# Mutating an antibody Fv against a Bacteroidota HPt domain-containing protein

Target, an HPt domain-containing protein from Bacteroidota: MGYRYLNADWVAMMSQDDRELLQDLYNLFSEQCGRLTEFLAQIPKTPPIDSQAANALADLLHKTRGSASSLGIQHIPDAMRALEAEVRSGAAWDSVVSTLHALHSQLNEALGEFRNYIEAQAGR

Starting Fv, with heavy (HC) and light (LC) chains each numbered sequentially: VH: EVKLVESGGGLVQPGGSLRLSCATSGFKAKFNNMAWVRQPPGKALEWLAFIRNPGEGDTTDYSASVKGRFTISRDNSQSILYLQMNTLRAEDSATYYCARISQSGTQRTYWGQGTLVTVSA VL: QVLMTQTPLSLPVSLGDQASISCRSSQSLDKLFEPTYLEWYLQKPGQSPKLLIYKVSNLFSGVPDRFSGSGSGTDFTLKISRVEAEDLGVYYCFQNDYMPRTFGGGTKLEIK

Predicted complex (target, then binder):
Amino acid sequence: MGYRYLNADWVAMMSQDDRELLQDLYNLFSEQCGRLTEFLAQIPKTPPIDSQAANALADLLHKTRGSASSLGIQHIPDAMRALEAEVRSGAAWDSVVSTLHALHSQLNEALGEFRNYIEAQAGR
Amino acid sequence: EVKLVESGGGLVQPGGSLRLSCATSGFKAKFNNMAWVRQPPGKALEWLAFIRNPGEGDTTDYSASVKGRFTISRDNSQSILYLQMNTLRAEDSATYYCARISQSGTQRTYWGQGTLVTVSA
Amino acid sequence: QVLMTQTPLSLPVSLGDQASISCRSSQSLDKLFEPTYLEWYLQKPGQSPKLLIYKVSNLFSGVPDRFSGSGSGTDFTLKISRVEAEDLGVYYCFQNDYMPRTFGGGTKLEIK
Repeated sequence: MGYRYLNADWVAMMSQDDRELLQDLYNLFSEQCGRLTEFLAQIPKTPPIDSQAANALADLLHKTRGSASSLGIQHIPDAMRALEAEVRSGAAWDSVVSTLHALHSQLNEALGEFRNYIEAQAGR
Repeated sequence: EVKLVESGGGLVQPGGSLRLSCATSGFKAKFNNMAWVRQPPGKALEWLAFIRNPGEGDTTDYSASVKGRFTISRDNSQSILYLQMNTLRAEDSATYYCARISQSGTQRTYWGQGTLVTVSA
Repeated sequence: QVLMTQTPLSLPVSLGDQASISCRSSQSLDKLFEPTYLEWYLQKPGQSPKLLIYKVSNLFSGVPDRFSGSGSGTDFTLKISRVEAEDLGVYYCFQNDYMPRTFGGGTKLEIK
């Protein structure tokens, strides 16, 4: 199949006798990606991130990675774990922001794949 | 229809062991976050143990009251959730519920009917 | 672990009364970019608990609109605008934010 992030075998397996699960996990994942978008919109462009904002980002990355992993999403969860660790260790802000924008773009692509998969299943 | 059915409760002496089972139908325990909760007769609910789906590595968490004595696990091929209870004490006497837990609130939460464990000399 | 303290422990009412139940957490459940996963359950005699409210204020499917939830930080409230006989039982708050998850001690809603 032509998916970059969606694992079709995993998704088919988890939804076989549990119709609600895929939709519920997608809804949670979509919600968490939206919160990451809100974080990015509020990030100061130049000042160092304060410790409360850094902790909030680390927690959001942790939770978003969990929901992505629950969906069986490929590649992105490993990168999210790495960024979470960098944030908790105090990595340079410009590096964190650059990586976060790239991950956010990948998450949106993954969301699109799942939306298309769910719509294709509903059309059957 | 979603169902969770606990079994394996009964009378056991202090210091003994017991293994509870939760058979699920209408969903796969394998892909869901699952929990055990207990309620002593006439007392409050107490969350005990949690196991995450395989995408999150089947990681577990426990309340302080049971950590080190109880183990949550599951048989993914049979869609059964387990609670192994060791070193039982009188205060472990309760009705034990299994549950499917969701954080989002958009997933349905489902509880079994419970199974009674009585720890008595 | 986050302790959840409910008051009152017992709440006698007449049918048609308003009822208000308080839940306090030992630490703030506020998060900067995440909702608070504070839930309310009702357990009727001889039954399993049933979810009423999730994320502080959202009614679970099929729950009547006479129930409402509110709060933030450490202080949360469940209100019933007009108590009906089917509302009697024990109410639990539950924090679904931090491990281990924790229930409040319960509030018994009962007839005077």

Nothing was measured at the bench; all structures and binding effects are model predictions.

## 1. HC Asp58 to Gly, LC Asp97 to Thr

Neither aspartate, in CDR-H2 and CDR-L3 respectively, steadily touched the target. Computed binding went up, and this mutant became the working design.

The replacements made no lasting contact either, but HC Lys28 gained hydrogen bonds to target Gln16 and Asp18, and the HC Gln103 backbone gained one to target Asp24. Shedding negative charge may have suited this acidic surface.

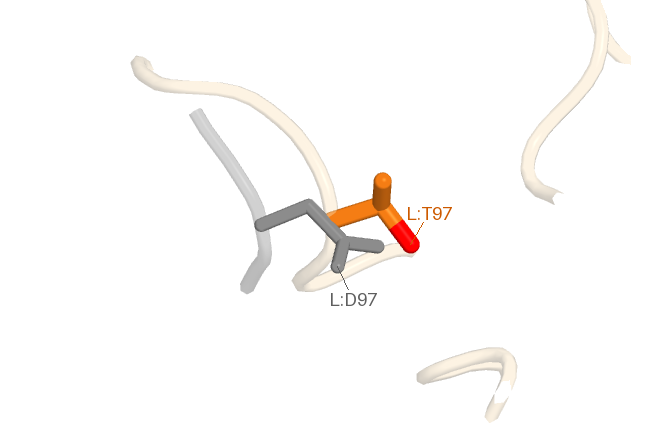
LC Asp97 to Thr, with no target residue near enough to draw; close-ups show old side chains gray, new ones orange and target residues blue. The close-ups each come from a single predicted structure, whose polar contacts are dashed; the text goes by what most predictions agree on, which may be fewer bonds.

## 2. HC Phe31 to Tyr, LC Tyr37 to Phe

HC Phe31, in CDR-H1, lay against target Trp10, Met13, Met14 and Leu21; LC Tyr37 had no stable contact. The mutant ranked lower.

HC Tyr31 kept only Trp10 and Met14, and LC Phe37 stayed uninvolved. A hydroxyl may be unwelcome in this hydrophobic patch, though the LC mutation could have contributed.

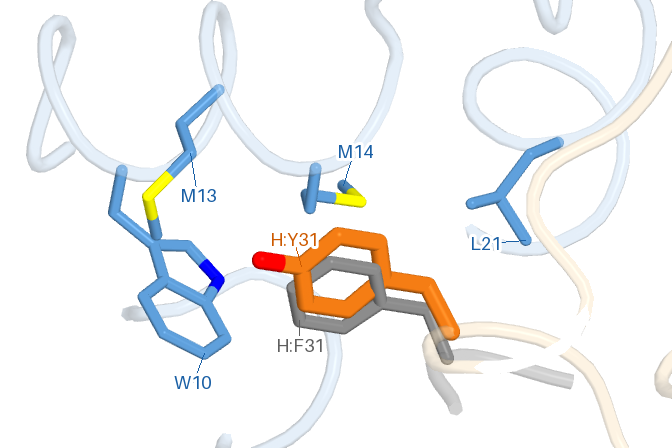
HC Phe31 to Tyr beside target Trp10, Met13, Met14 and Leu21.

## 3. HC Phe27 to Asp, HC Asn53 to Ser

HC Phe27 rested on target Asp18, and HC Asn53 hydrogen-bonded to target Ser70. The modelled interface deteriorated sharply.

No reliable pose emerged. A carboxylate near Asp18 could be repelled, and the shorter serine might not reach Ser70.

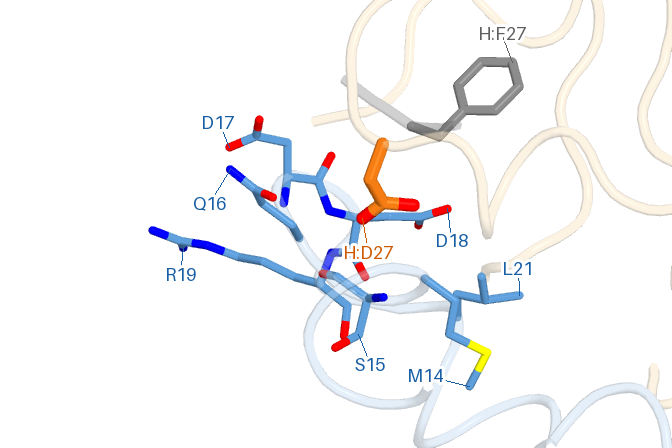
HC Phe27 to Asp, overlaid on the earlier pose, near target Asp17 and Asp18.

## 4. HC Gly55 to Tyr, HC Arg100 to Leu, HC Ser102 to Gly

HC Gly55 grazed target Gly66, Ser69 and Ser70. In CDR-H3, Arg100 formed a salt bridge with target Glu20, and Ser102 a hydrogen bond with target Asp24. This mutant came out far behind in the prediction.

HC Tyr55 reached target Trp10 and Ser70, but both CDR-H3 positions lost contact. Removing two partners for acidic residues probably outweighed the added packing.

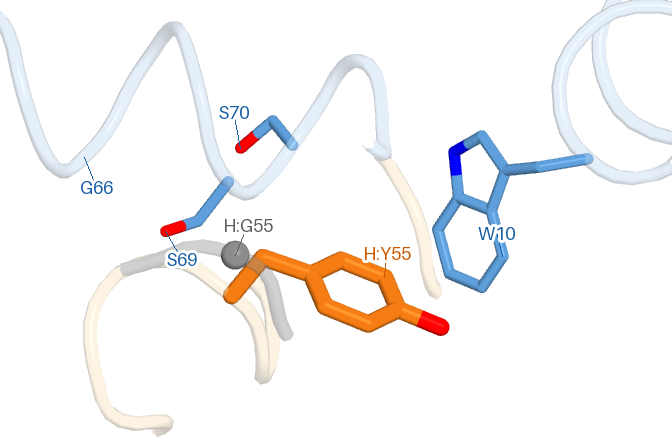
HC Gly55 to Tyr with target Trp10, Gly66, Ser69 and Ser70.

## 5. HC Ala29 to Leu, HC Pro54 to Ile

Neither residue, in CDR-H1 and CDR-H2 respectively, held a steady contact in the working design. The pair was predicted to be helpful and was carried forward.

HC Ile54 settled against target Trp10, and HC Glu56 gained a hydrogen bond to target Ser70, while HC Leu29 made no lasting contact. Hydrophobic packing on the indole was a plausible, though not isolated, cause.

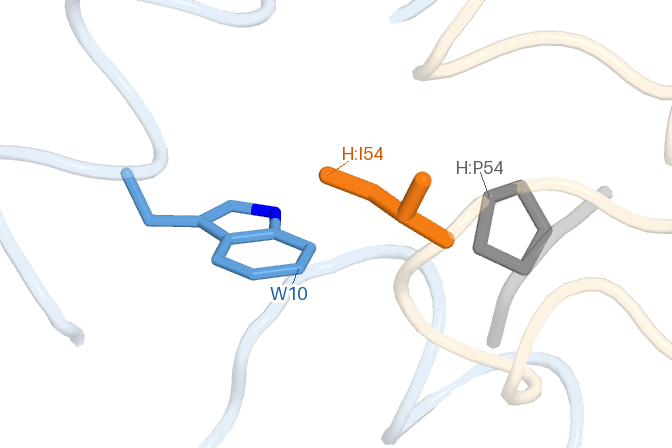
HC Pro54 to Ile next to target Trp10.

## 6. HC Asn32 to Gln, HC Gly105 to Leu

HC Asn32 leaned on target Leu21; Gly105, in CDR-H3, had no consistent partner. Computed binding dropped steeply.

The pose shifted: HC Leu105 met target Leu28, HC Gln32 disengaged, and HC Ser102 and Gln103 lost their hydrogen bonds to target Asp24. The new packing apparently did not repay those losses.

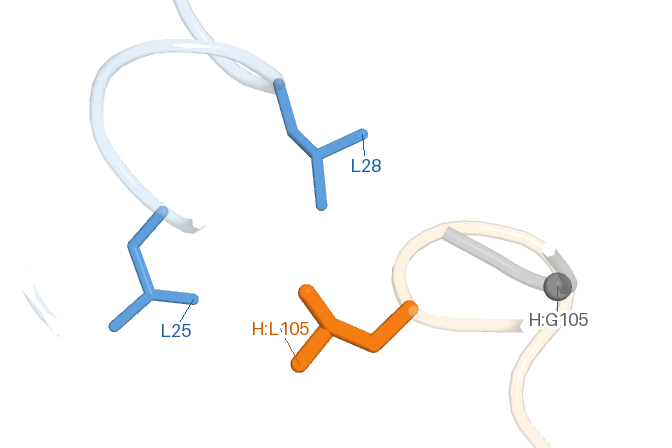
HC Gly105 to Leu near target Leu25 and Leu28, with the old binder overlaid on the new pose.

## 7. HC Gly105 to Leu, LC Asp30 to Leu

Like HC Gly105, Asp30 in CDR-L1 lacked a regular target partner. The mutant ranked much lower.

HC Leu105 pressed against target Asp24 and Leu28, while LC Leu30 made no stable contact. The links from HC Arg100 to target Asp18 and HC Ser102 to target Asp24 disappeared, suggesting that CDR-H3 had rearranged.

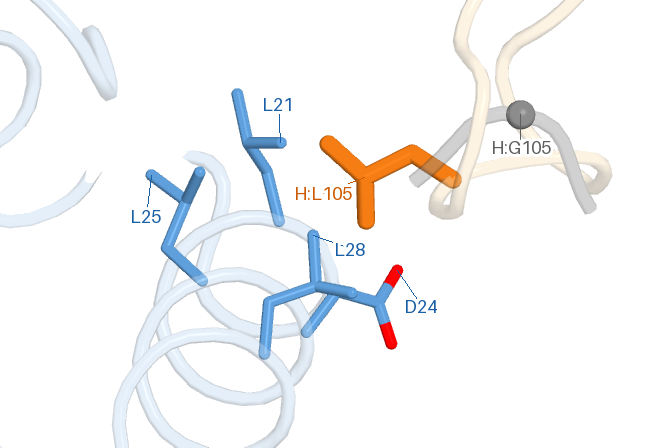
HC Gly105 to Leu near target Asp24 and Leu28, with the old binder superposed on the new pose.

## 8. HC Lys30 to Gln, HC Gly105 to Leu

HC Lys30 only brushed target Met13, and HC Gly105 had no steady contact. The combination was predicted to be very harmful.

HC Gln30 lost touch, HC Leu105 again lay on target Asp24 and Leu28, and HC Asn53 released target Ser70. As in mutants 6 and 7, HC Gln103 bonded to target Lys63, suggesting that the shared leucine disturbed the loop in these sequences.

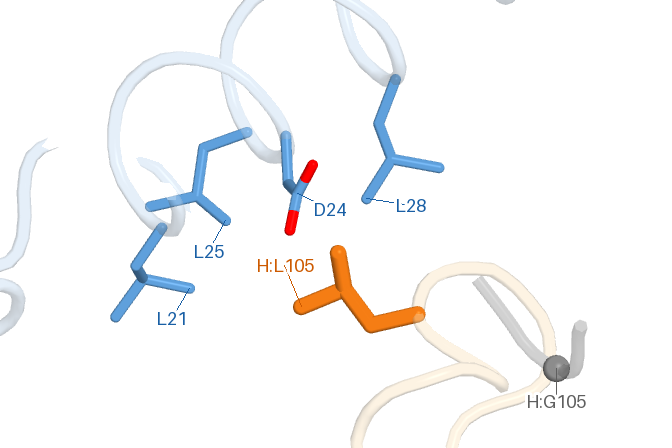
HC Gly105 to Leu among target Leu21, Asp24, Leu25 and Leu28, with the old binder placed on the new pose.

## 9. HC Phe31 to Tyr, HC Asn53 to Val, LC Leu32 to Arg

HC Phe31 covered target Trp10, Met13 and Met14, HC Asn53 bonded to target Ser70, and LC Leu32 touched target Gln52 and Ala56. Computed binding fell a long way.

The complex could not be placed confidently. Valine has no side-chain hydrogen-bonding group, and the other mutations made nonpolar contact residues more polar; any could have mattered.

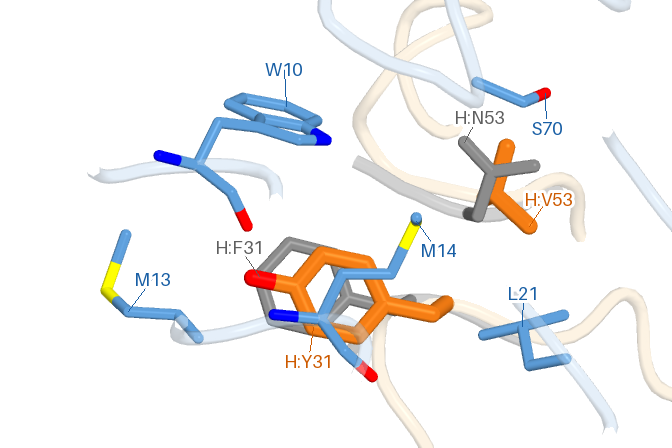
HC Phe31 to Tyr and Asn53 to Val, overlaid on the earlier pose, with target Trp10, Met13, Met14 and Ser70.

## 10. HC Ser104 to Gly, LC Phe33 to Tyr, LC Glu34 to Gly

HC Ser104 bonded to target Asp24 and touched Leu28. LC Phe33 sat against target Glu38, Phe39 and Gln42, while LC Glu34 paired with target Lys63 despite nearby Asp59. The modelled interface deteriorated badly.

No dependable pose remained. The glycines removed hydrogen-bonding and salt-bridging groups and may have loosened both loops.

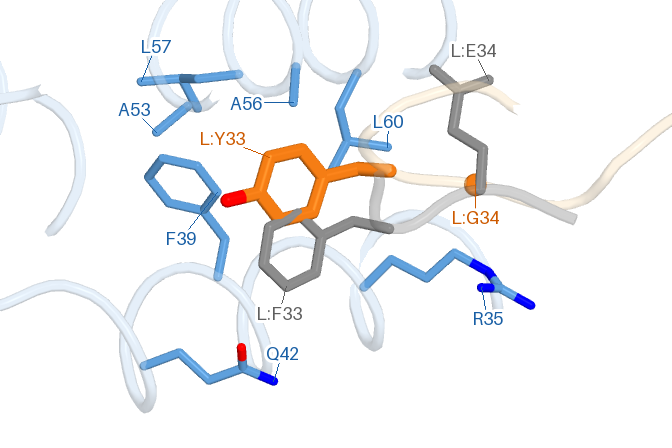
LC Phe33 to Tyr and Glu34 to Gly, overlaid on the earlier pose, near target Arg35, Phe39 and Gln42.

## 11. HC Phe31 to Leu, HC Glu56 to Asp

HC Phe31 occupied the target's Trp10, Met13 and Met14 patch; HC Glu56 lay on target Gly66 and bonded to Ser70. The prediction put this mutant far behind.

Its pose was uncertain. Although conservative, the mutations shortened both side chains, perhaps leaving the patch underfilled and Ser70 out of reach.

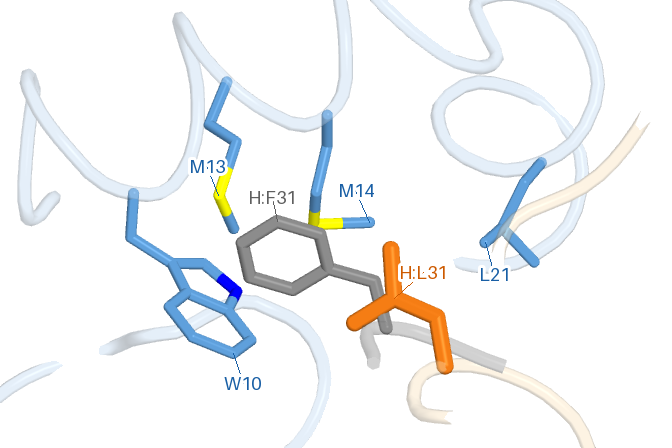
HC Phe31 to Leu with target Trp10, Met13, Met14 and Leu21.

## 12. HC Phe27 to Tyr, LC Phe33 to Tyr

HC Phe27 now only skimmed target Asp18, whereas LC Phe33 was seated against target Glu38, Phe39 and Gln42. The ranking fell sharply.

The model found no trustworthy pose. Burying a hydroxyl near Phe39 might be costly, consistent with mutant 10, but HC position 27 could also have been responsible.

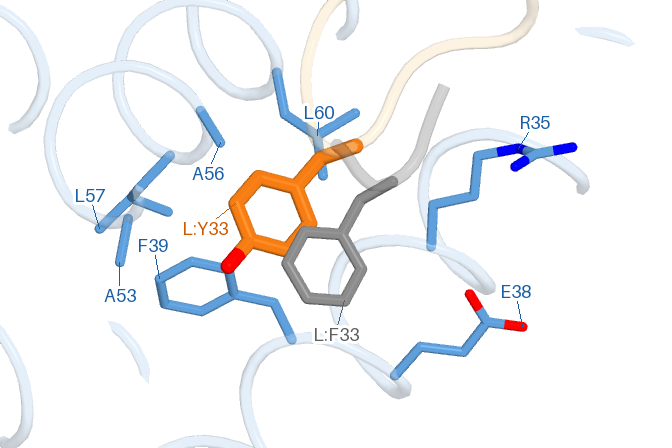
LC Phe33 to Tyr, overlaid on the earlier pose, near target Glu38, Phe39 and Ala56.

## 13. HC Ser102 to Phe, HC Ser104 to Asp

Both serines hydrogen-bonded to target Asp24, and Ser104 also touched target Leu28. Replacing them was predicted to be highly harmful.

The pose moved, leaving HC Phe102 without a steady partner and HC Asp104 just reaching target Glu31. Neither side chain normally donates hydrogen bonds, and aspartate was probably repelled by the acidic helix.

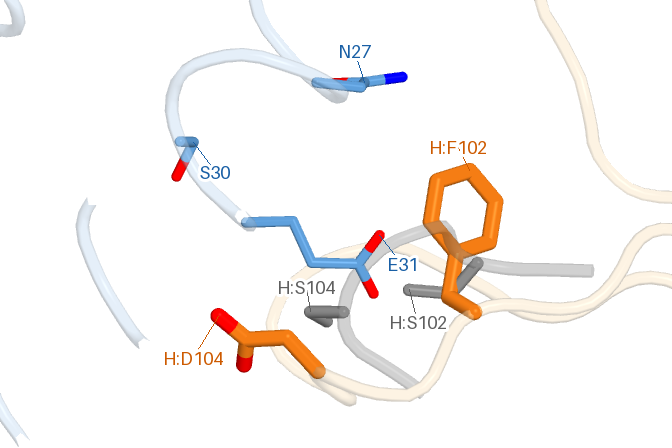
HC Ser102 to Phe and Ser104 to Asp near target Asn27, Ser30 and Glu31, with the old binder overlaid on the new pose.

## 14. HC Ser102 to Thr, HC Arg108 to Met

HC Ser102 bonded to target Asp24, while HC Arg108 made only glancing contact with target Glu20. Computed binding was essentially unchanged, and the working design stayed.

HC Thr102 merely brushed Asp24, HC Met108 made no stable contact, and HC Ser104 lost its Asp24 bond. The contacts did not explain this tolerance, though threonine at least remained small and polar.

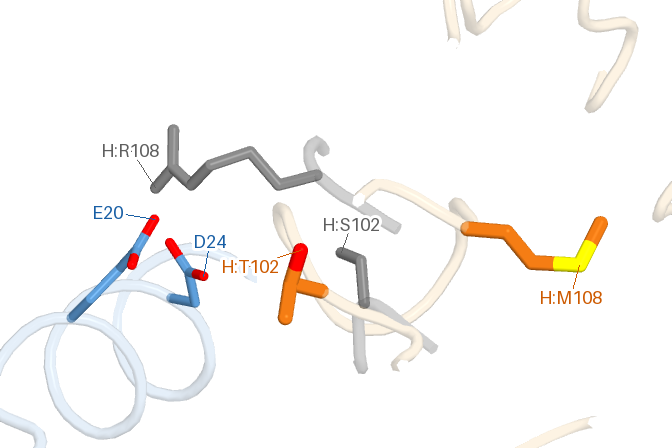
HC Ser102 to Thr and Arg108 to Met with target Glu20 and Asp24.

## 15. HC Asn32 to His, HC Gln103 to Val

HC Asn32 touched target Leu21; HC Gln103 lay on target Leu25 and bonded through its backbone to Asp24. The mutant came out behind in the prediction.

HC His32 grazed target Met14 and Leu21, and HC Val103 contacted target Leu28 instead. HC Ser102 and Ser104 lost their Asp24 bonds, so the branched valine may have distorted the loop.

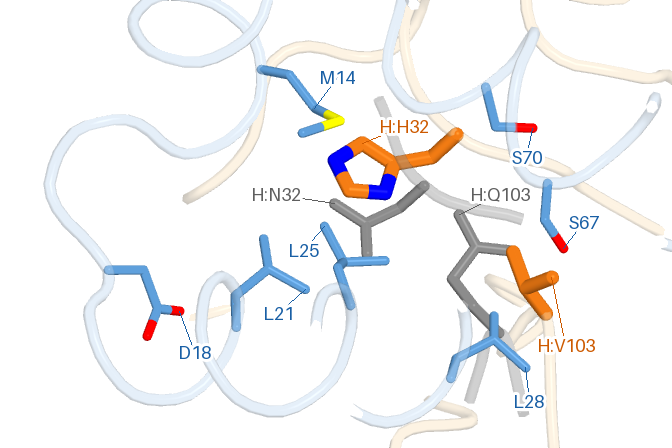
HC Asn32 to His and Gln103 to Val near target Met14, Leu21, Leu25 and Leu28.

## 16. HC Ile54 to Thr, HC Arg108 to Gln

HC Ile54 rested against target Trp10, and HC Arg108 hardly reached target Glu20. Computed binding went down dramatically.

No convincing pose was found. Since mutant 14 had tolerated losing Arg108, the smaller, polar threonine beside Trp10 was the likelier cause.

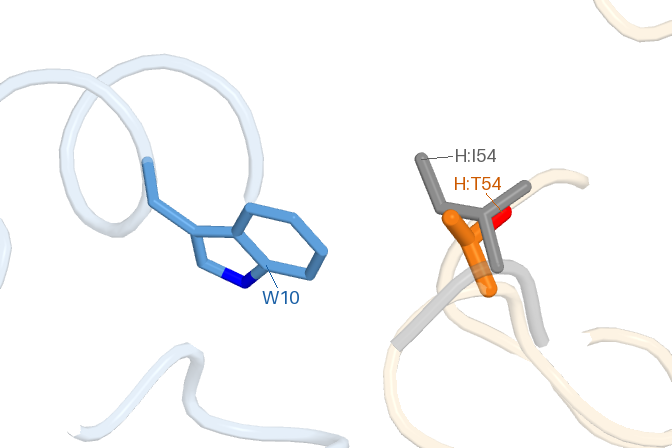
HC Ile54 to Thr, overlaid on the earlier pose, beside target Trp10.

## 17. HC Asn32 to Gln, HC Gly105 to Leu, LC Asn96 to Thr

HC Asn32 contacted target Leu21; neither HC Gly105 nor Asn96 in CDR-L3 had a steady partner. The modelled interface improved, making this the working design.

HC Gln32 and Leu105 only brushed target Leu21 and Asp24, respectively, while HC Phe27, Gln103 and Ser104 gained packing on target Asp18, Leu28 and Asp24. Only LC Thr96 distinguished this sequence from mutant 6, so it accounted for the reversal in this background. Lacking steady target contact, it may have acted indirectly by seating CDR-H3.

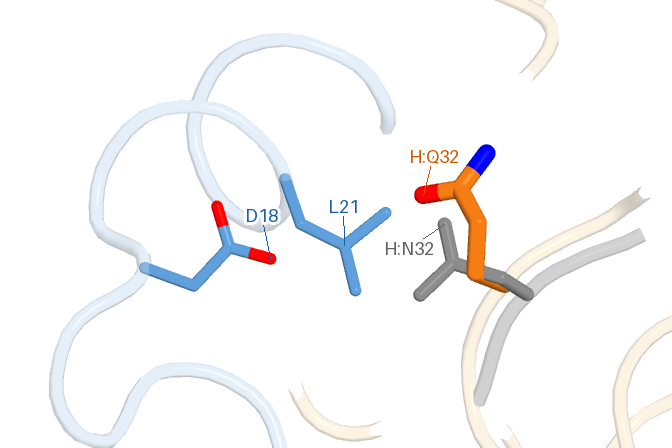
HC Asn32 to Gln near target Asp18 and Leu21.

## The final design and the target's preferences

Mutant 17, which also carried the mutations of mutants 1 and 5, was the best overall. It ranked far above the start, with a confidently predicted interface.

Final sequence: VH: EVKLVESGGGLVQPGGSLRLSCATSGFKLKFQNMAWVRQPPGKALEWLAFIRNIGEGGTTDYSASVKGRFTISRDNSQSILYLQMNTLRAEDSATYYCARISQSLTQRTYWGQGTLVTVSA VL: QVLMTQTPLSLPVSLGDQASISCRSSQSLDKLFEPTYLEWYLQKPGQSPKLLIYKVSNLFSGVPDRFSGSGSGTDFTLKISRVEAEDLGVYYCFQTTYMPRTFGGGTKLEIK

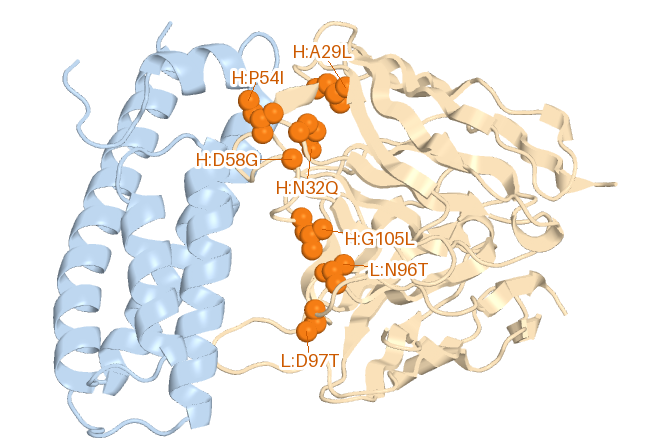
The final complex, with the target pale blue, the binder pale orange and side chains that differ from the start as orange spheres.

The predictions favored nonpolar side chains on two target patches: HC Phe31 and Ile54 around Trp10, Met13 and Met14, and LC Phe33 against Phe39, Gln42 and Ala56. The acidic stretch suited cations and hydrogen-bond donors, with HC Arg100 at target Asp18, HC Tyr110 at target Glu20, and HC Ser102, Ser104 and the Gln103 backbone at target Asp24. HC Asn53 and Glu56 bonded to target Ser70, while LC Lys31, Glu34 and Lys55 formed salt bridges with target Asp59, Lys63 and Glu31, respectively.

Although mutations were always tested in combination, the predictions argued against hydroxyls or smaller side chains on the hydrophobic patches, shorter partners for Ser70, new carboxylates facing the acidic stretch, and a bulky residue at HC 102. They favored leucine at HC 105 only alongside HC Gln32 and LC Thr96, a sign that residues with little target contact can decide whether a loop mutation helps.